User: The target is the bacteriocin immunity protein from Enterococcus.

Target sequence: MDKESKQLVHALYNSLGSNHEENYVELKEVLMKVYKKLDKPINDDLVMSRLVNYIYFKNLTQKLKFTEEQNQIITKMNEIAKTAGVNNAYKGYLGSVSQFD

Starting nanobody, numbered sequentially like the target: EVQLVESGGRLVRTGGSLRLSCAASGRTSGRRVVGWFRQAPGKEREVVAAIRWRDGSSWHADFVKGRFTISRDNAKNTVYLQMNSLKPEDTAVYYCAAVVSEDGRFPGDSYWGQGTQVTVSS

Co-folded model of the target and the binder:
């Protein structure tokens, strides 16, 4: 059984289906990269914090819109992300796909 | 409820510099992301730069990298956009926008300022 962080990332990924619009394709790429990172013994809180803030940013630009089901998944991701506290290891990466490499 | 007020827009010559300010007031706790957007006449609104309020992590669109810098002043509840090497194509109304989520529920609420005009003459 996968840990909750991986289950949420997987659920969001699957919910996007085969959407071919550029911003949704980018989000699926980000989710796949995060999923792979969560396979390792790392600080899940940090990775989830970066992911959730990326999603908030993309939503603000109005280039991504989500269903209520997806909003609920992201809300649960944010509950995990909030335990990360303040992390200053990352600058200039807010909207970047490469922060997940 | 959050109010955002932009200021600093004016006429400036090509090659000039300008700093825009976005002052926030009201219930600003839970602020997540603040962004600068611009819209030229007859064009779609586009994102210029954004900053994560919590730690100051920032992003800039490729068309402004090296010329514009977003920053924040936590104590003043203010976000800035420093614009250098201005070009006529930077002429637009510049808007500040913020996403706020005090309770952690996505997507939260988005708030927009009324805009400040930047005009770059040749």

Reply: Every structure and binding outcome here is a prediction, with no experimental measurement behind it.

User: Is binding lost with G104I in the binder?

Reply: Yes, predicted binding declines sharply. In the starting design, our first parent, the backbone of G104 in CDR3 hydrogen bonds to target N78. With isoleucine, the binder has no reliable placement. The loop may need glycine's small size or flexibility to lie against this helix.

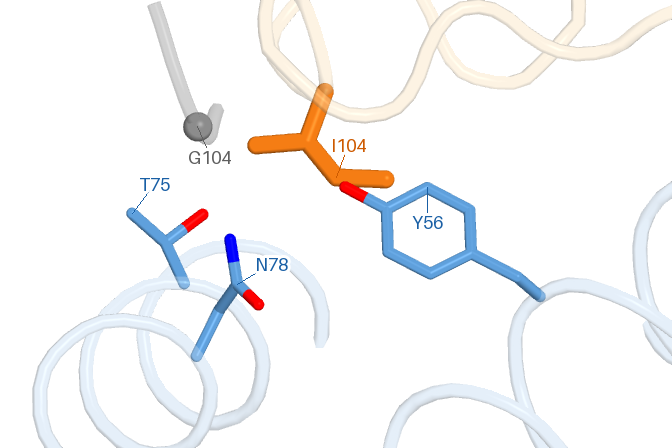
G104I overlaid on the parent's pose near target Y56, T75 and N78, with the old residue gray, the new one orange and the target's residues blue. In every panel, a dashed line is a polar contact in that particular model; the description keeps to bonds found in a majority of the models.

User: Does pairing S57F with S58K tend to improve or spoil binding?

Reply: It tends to spoil it in the predictions. In CDR2, S57 only grazes the target's loop around Y90, and phenylalanine finds no firmer hold. Binder S58 makes backbone hydrogen bonds with target G92 and Y93, whereas lysine has no lasting contact. Losing those bonds may explain the decline, but neither substitution is tested alone.

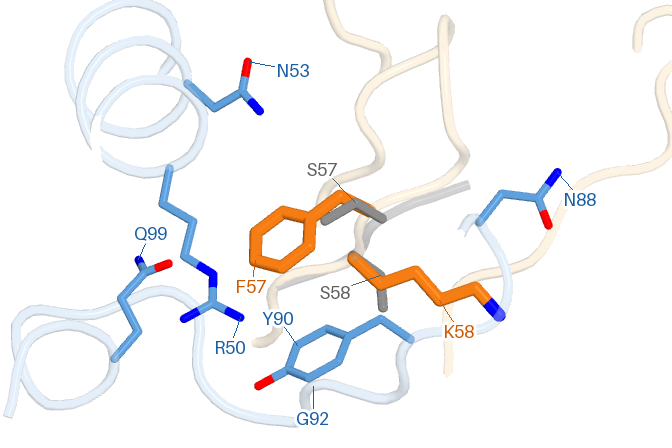
S57F and S58K, with the parent overlaid on the new pose, near target N53, Y90, G92 and Q99.

User: How does binding shift, if at all, with F106H?

Reply: It is predicted to shift far downward. F106 in CDR3 nestles among target I55, Y56, N59, F66, N71 and I74, and its backbone hydrogen bonds to target T75. Histidine leaves the pose uncertain. Its smaller, more polar ring probably suits this largely hydrophobic pocket poorly.

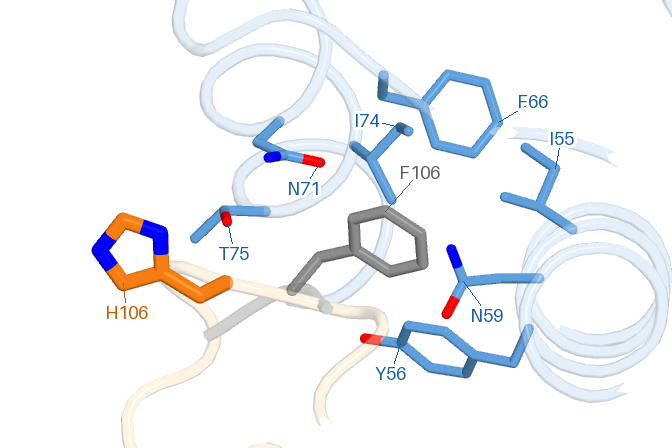
F106H among target I55, Y56, N59, F66, N71, I74 and T75.

User: Any binding penalty from R105H?

Reply: None is predicted, and no bonus either. R105 in CDR3 brushes target Y56 and T75, while H105 makes a backbone hydrogen bond to that tyrosine. Neither side chain appears to contribute much, and the parent keeps arginine.

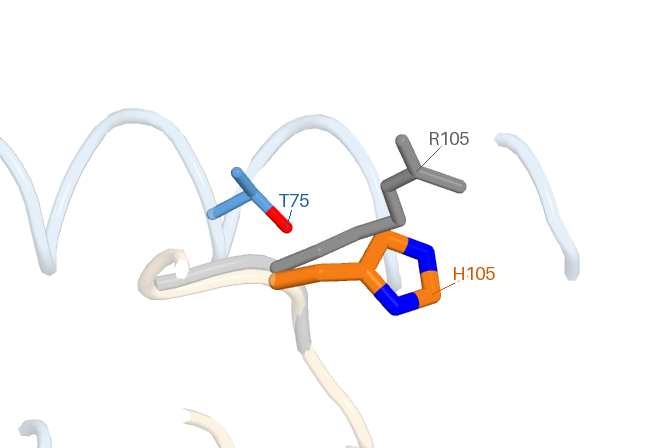
R105H beside target T75.

User: Is binding lost with F106V?

Reply: Yes, modelled binding declines, and no dependable pose emerges. Valine is hydrophobic, but it is short and branched, so it probably cannot reach across target I55, F66 and I74 as phenylalanine does.

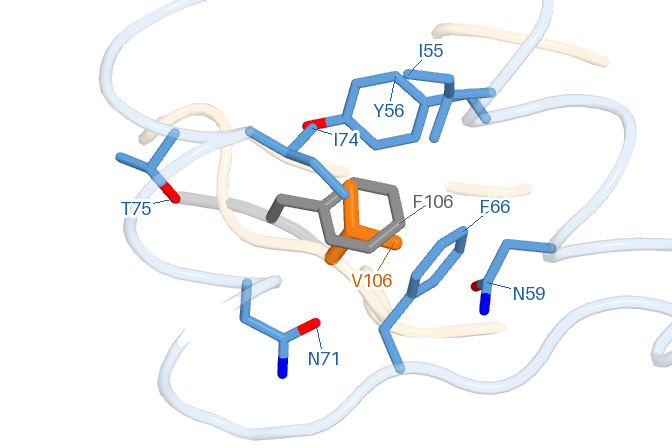
F106V overlaid on the parent's pose, near target I55, Y56, F66 and I74.

User: Does S101L tend to improve or spoil binding?

Reply: It is expected to spoil it badly. S101 in CDR3 rests against target Y56, and with leucine the binder cannot be placed with confidence. A branched, nonpolar side chain may fit poorly beside the polar groups of target Y56 and N78.

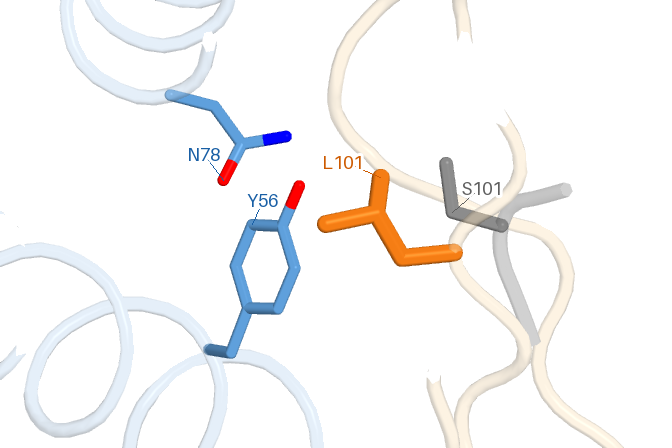
S101L beside target Y56 and N78.

User: How does binding shift with F106T?

Reply: It shifts steeply downward in the prediction. Phenylalanine's extensive packing gives way to an unresolved pose. Threonine is both small and polar, which fits the inference from histidine and valine that this pocket needs bulk as well as hydrophobicity.

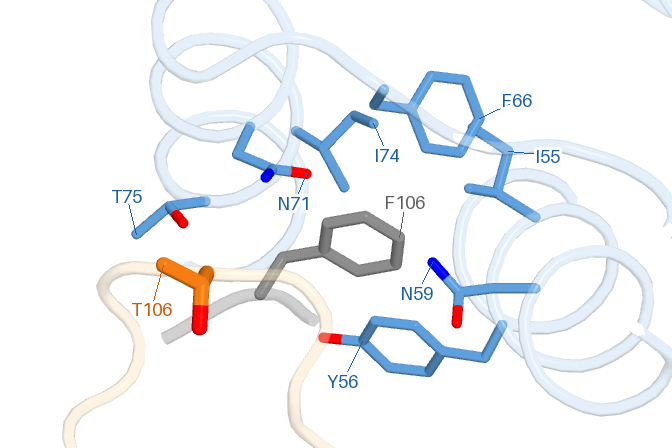
F106T among target I55, Y56, F66 and I74.

User: Any binding penalty from R52N?

Reply: None; it's a predicted bonus, and this variant becomes the parent. R52 in CDR2 lies against target N53 and L94. Asparagine keeps both contacts and adds a hydrogen bond to target N53, suggesting that a short amide is the better partner there. Binder D55 also gains a hydrogen bond to that residue, and binder V33 now meets target Y56. In exchange, binder S58 loses its backbone bond with target Y93, and binder W59 its contact with target G95.

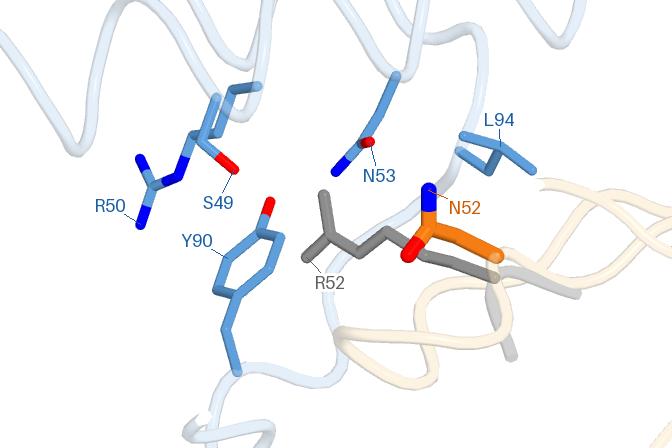
R52N near target S49, R50, N53, Y90 and L94.

User: Is binding lost when R54S is added?

Reply: No, it's predicted to be preserved. In this parent, R54 in CDR2 only skims target K82, V86, N87 and N88, and serine just skims target N53. Binder W59 loses its packing against target L94, with no evident cost. Position 54 looks peripheral, and the parent stays as it is.

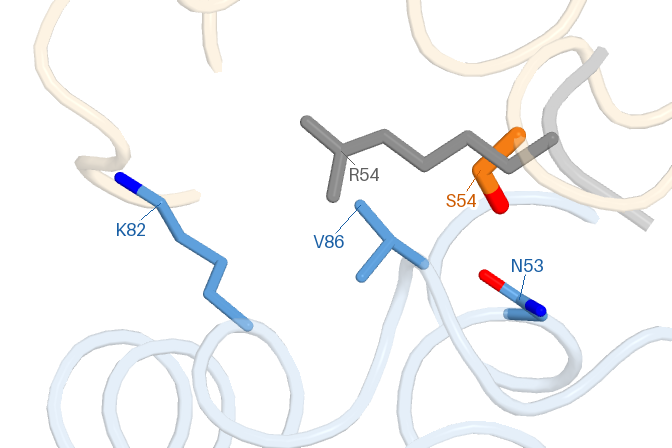
R54S near target N53, K82 and V86.

User: Does R32Y together with F106V tend to improve or spoil binding?

Reply: It tends to spoil predicted binding severely, leaving no trustworthy pose. In the parent, R32 in CDR1 hydrogen bonds to target N53 and N78 and leans on target Y56. Tyrosine is unlikely to reproduce that bridge. However, F106V also removes the pocket-filling ring and is unfavorable alone in the earlier parent, so the share due to R32Y is unclear.

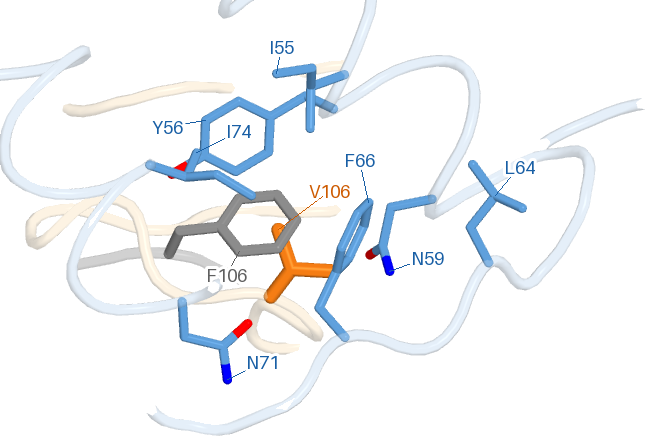
F106V from the double variant, overlaid on the parent's pose near target I55, Y56, L64, F66 and I74.

User: How does binding shift, if at all, with S58T?

Reply: It doesn't shift appreciably in the model. In the current parent, this CDR2 residue pairs its backbone with that of target L94, and threonine does the same. A main-chain bond can plausibly tolerate the extra methyl group. Serine is retained.

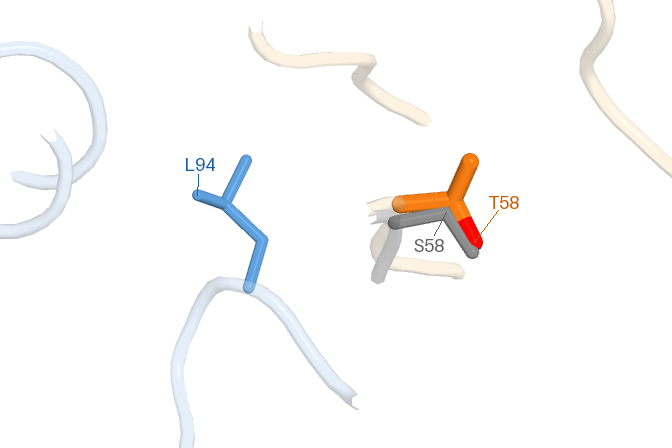
S58T beside target L94.

User: Any binding penalty from S101E with S110I?

Reply: None; the pair is a computed bonus, and both join R52N in the parent. Binder S101, by now only lightly touching target Y56, becomes a glutamate that packs against that ring and hydrogen bonds to target Y56 and N78. Further along CDR3, S110 has no stable contact, whereas isoleucine settles against target L60. Binder N52 loses its packing on target N53. Both the polar bonds and the hydrophobic contact could help, and their contributions cannot be separated.

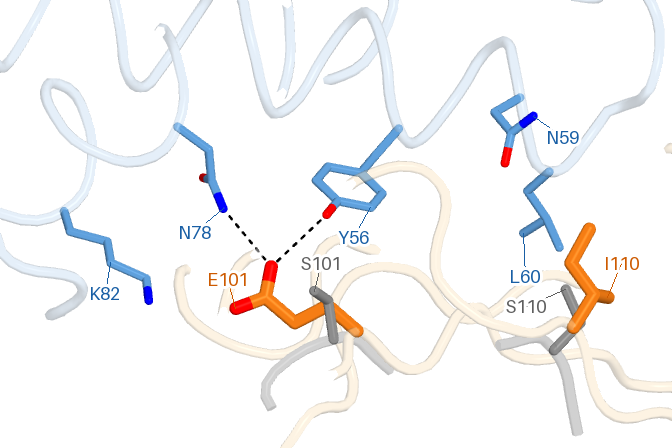
S101E and S110I near target Y56, N59, L60, N78 and K82.

User: Is binding lost with E101R?

Reply: Yes, predicted binding falls a long way. Arginine still lies against target Y56 but loses glutamate's hydrogen bonds to target Y56 and N78. Binder R32 also loses its bond to target N53, and binder N52 its contact with target L94. A positive charge is probably unwelcome near target K82. Taken with the leucine variant, this suggests that a larger side chain here needs to accept hydrogen bonds.

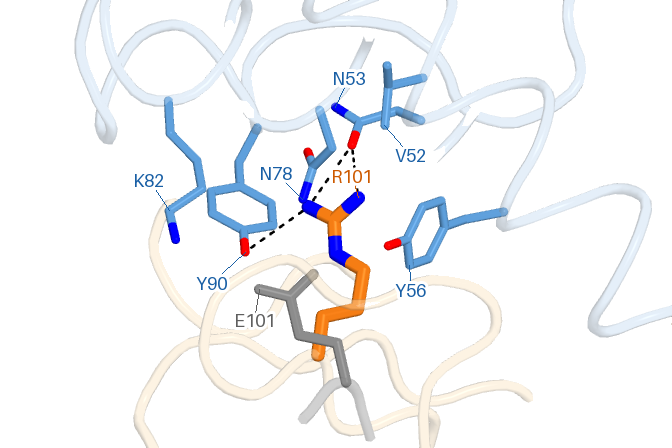
E101R near target N53, Y56, N78 and K82.

User: Does V99N tend to improve or spoil binding?

Reply: It tends to improve modelled binding, so it is carried forward. V99 in CDR3 contacts target Y56 and L60. Asparagine gives up the leucine contact, stays against the tyrosine, and hydrogen bonds to the target's Y56 backbone and to its N59. Binder S57 also picks up a contact with target K91. The amide seems to satisfy polar groups that valine cannot, while other binder residues still cover target L60.

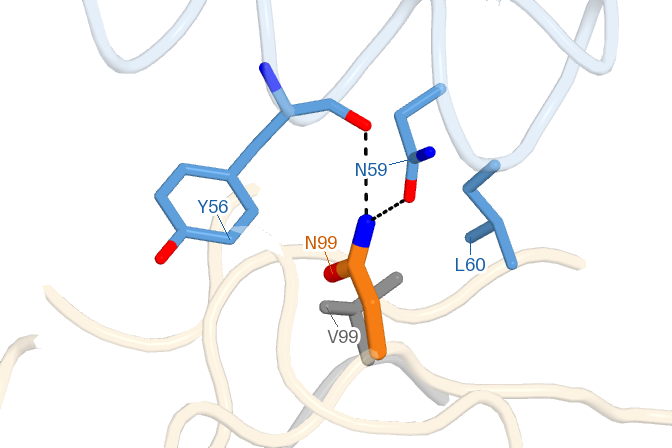
V99N beside target Y56, N59 and L60.

User: How does binding shift with G104T?

Reply: The predicted shift is downward. Glycine's backbone bond to target N78 disappears, and threonine merely brushes target T75. Binder E101 also loses its bond to target Y56. A new backbone bond from binder F106 to target N71 and packing of binder P107 against target N59 apparently fail to compensate. As with isoleucine, a branched side chain seems to disturb the loop's fit.

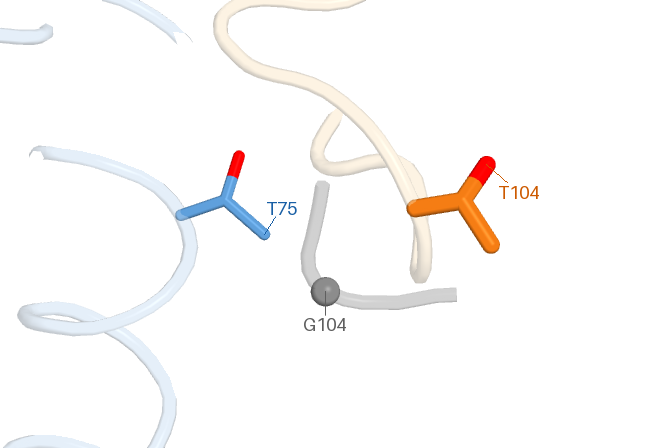
G104T near target T75, with the parent overlaid on the new pose.

User: Any binding penalty from F106W?

Reply: Yes, a predicted penalty. Tryptophan touches the same pocket residues as phenylalanine, keeps the backbone bond to target T75 and adds a hydrogen bond to target N71. The contacts therefore don't explain the decline, though the larger ring may be a strained fit.

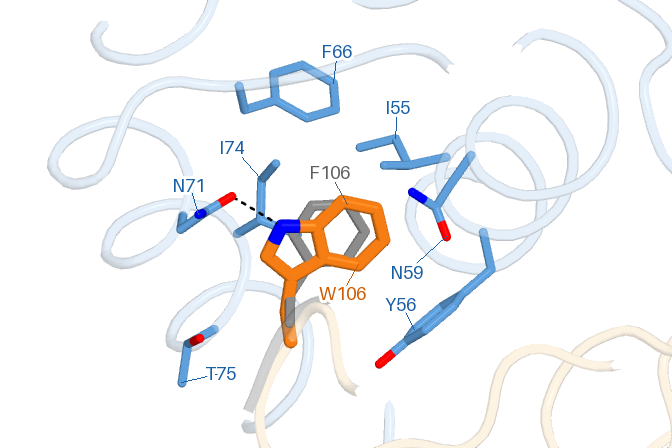
F106W among target I55, Y56, N59, F66, N71, I74 and T75.

User: Is binding lost with A98P?

Reply: Yes, computed binding declines greatly. At the base of CDR3, alanine and proline both make only glancing contact with target L60, so the effect is probably indirect, with proline constraining the backbone and removing an amide hydrogen. Binder E101 loses its bond to target Y56, and binder N52 and S57 lose their packing against target L94 and K91, respectively. New contacts from binder D55, N99 and V100 to target N53, L60 and Y56, in that order, do not appear to offset this.

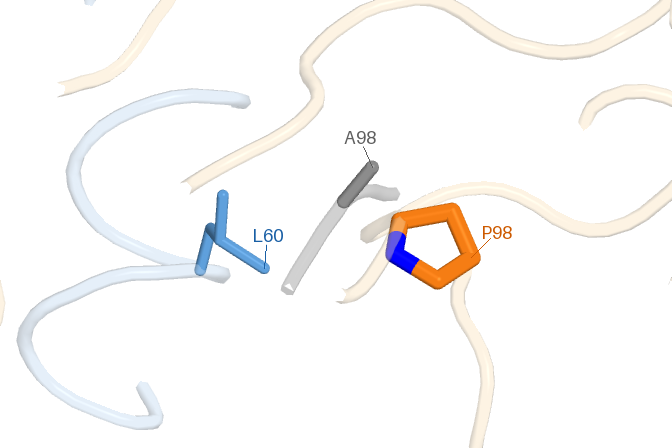
A98P beside target L60.

User: Which design is best overall?

Reply: The one carrying R52N, V99N, S101E and S110I, which has a confidently modelled interface and is predicted to bind far better than the start.

Its sequence: EVQLVESGGRLVRTGGSLRLSCAASGRTSGRRVVGWFRQAPGKEREVVAAINWRDGSSWHADFVKGRFTISRDNAKNTVYLQMNSLKPEDTAVYYCAANVEEDGRFPGDIYWGQGTQVTVSS

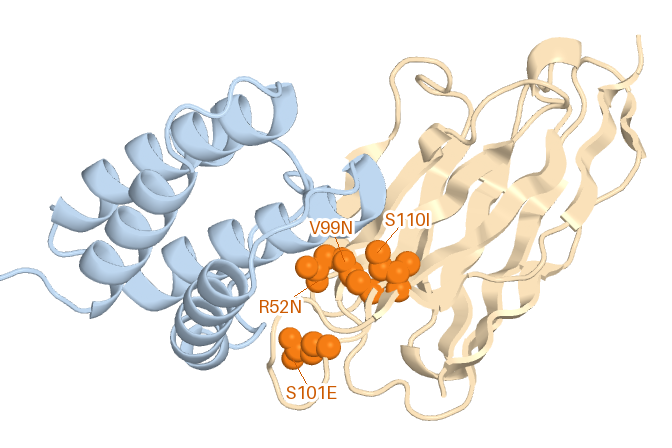
The whole final complex, with the target pale blue, the binder pale orange and the side chains that differ from the start as orange spheres.

User: What does this target want from a binder?

Reply: The predictions favor hydrophobic packing on the target's helices, bordered by hydrogen bonds. Binder F106 fills the pocket around target I55, Y56, F66 and I74, where phenylalanine outperforms every replacement tried. Binder V33, F37, V47, A50, W59 and I110 together cover target F57, L60 and T61.

Around that core, they favor short amides at binder positions 52 and 99, bonding to target N53 and to target Y56 and N59, respectively. Glutamate appears to suit binder position 101, where in the final model it bonds to target Y56 and N78 and forms a salt bridge with target K82. Binder R32 links target N53 and N78, and binder G104 holds its backbone against the latter.

In the binder, the predictions argue against branched residues at 104, leucine or arginine at 101, proline at 98, smaller, more polar or bulkier residues at 106, and S57F combined with S58K. R54S, S58T and R105H are tolerated but bring no expected gain.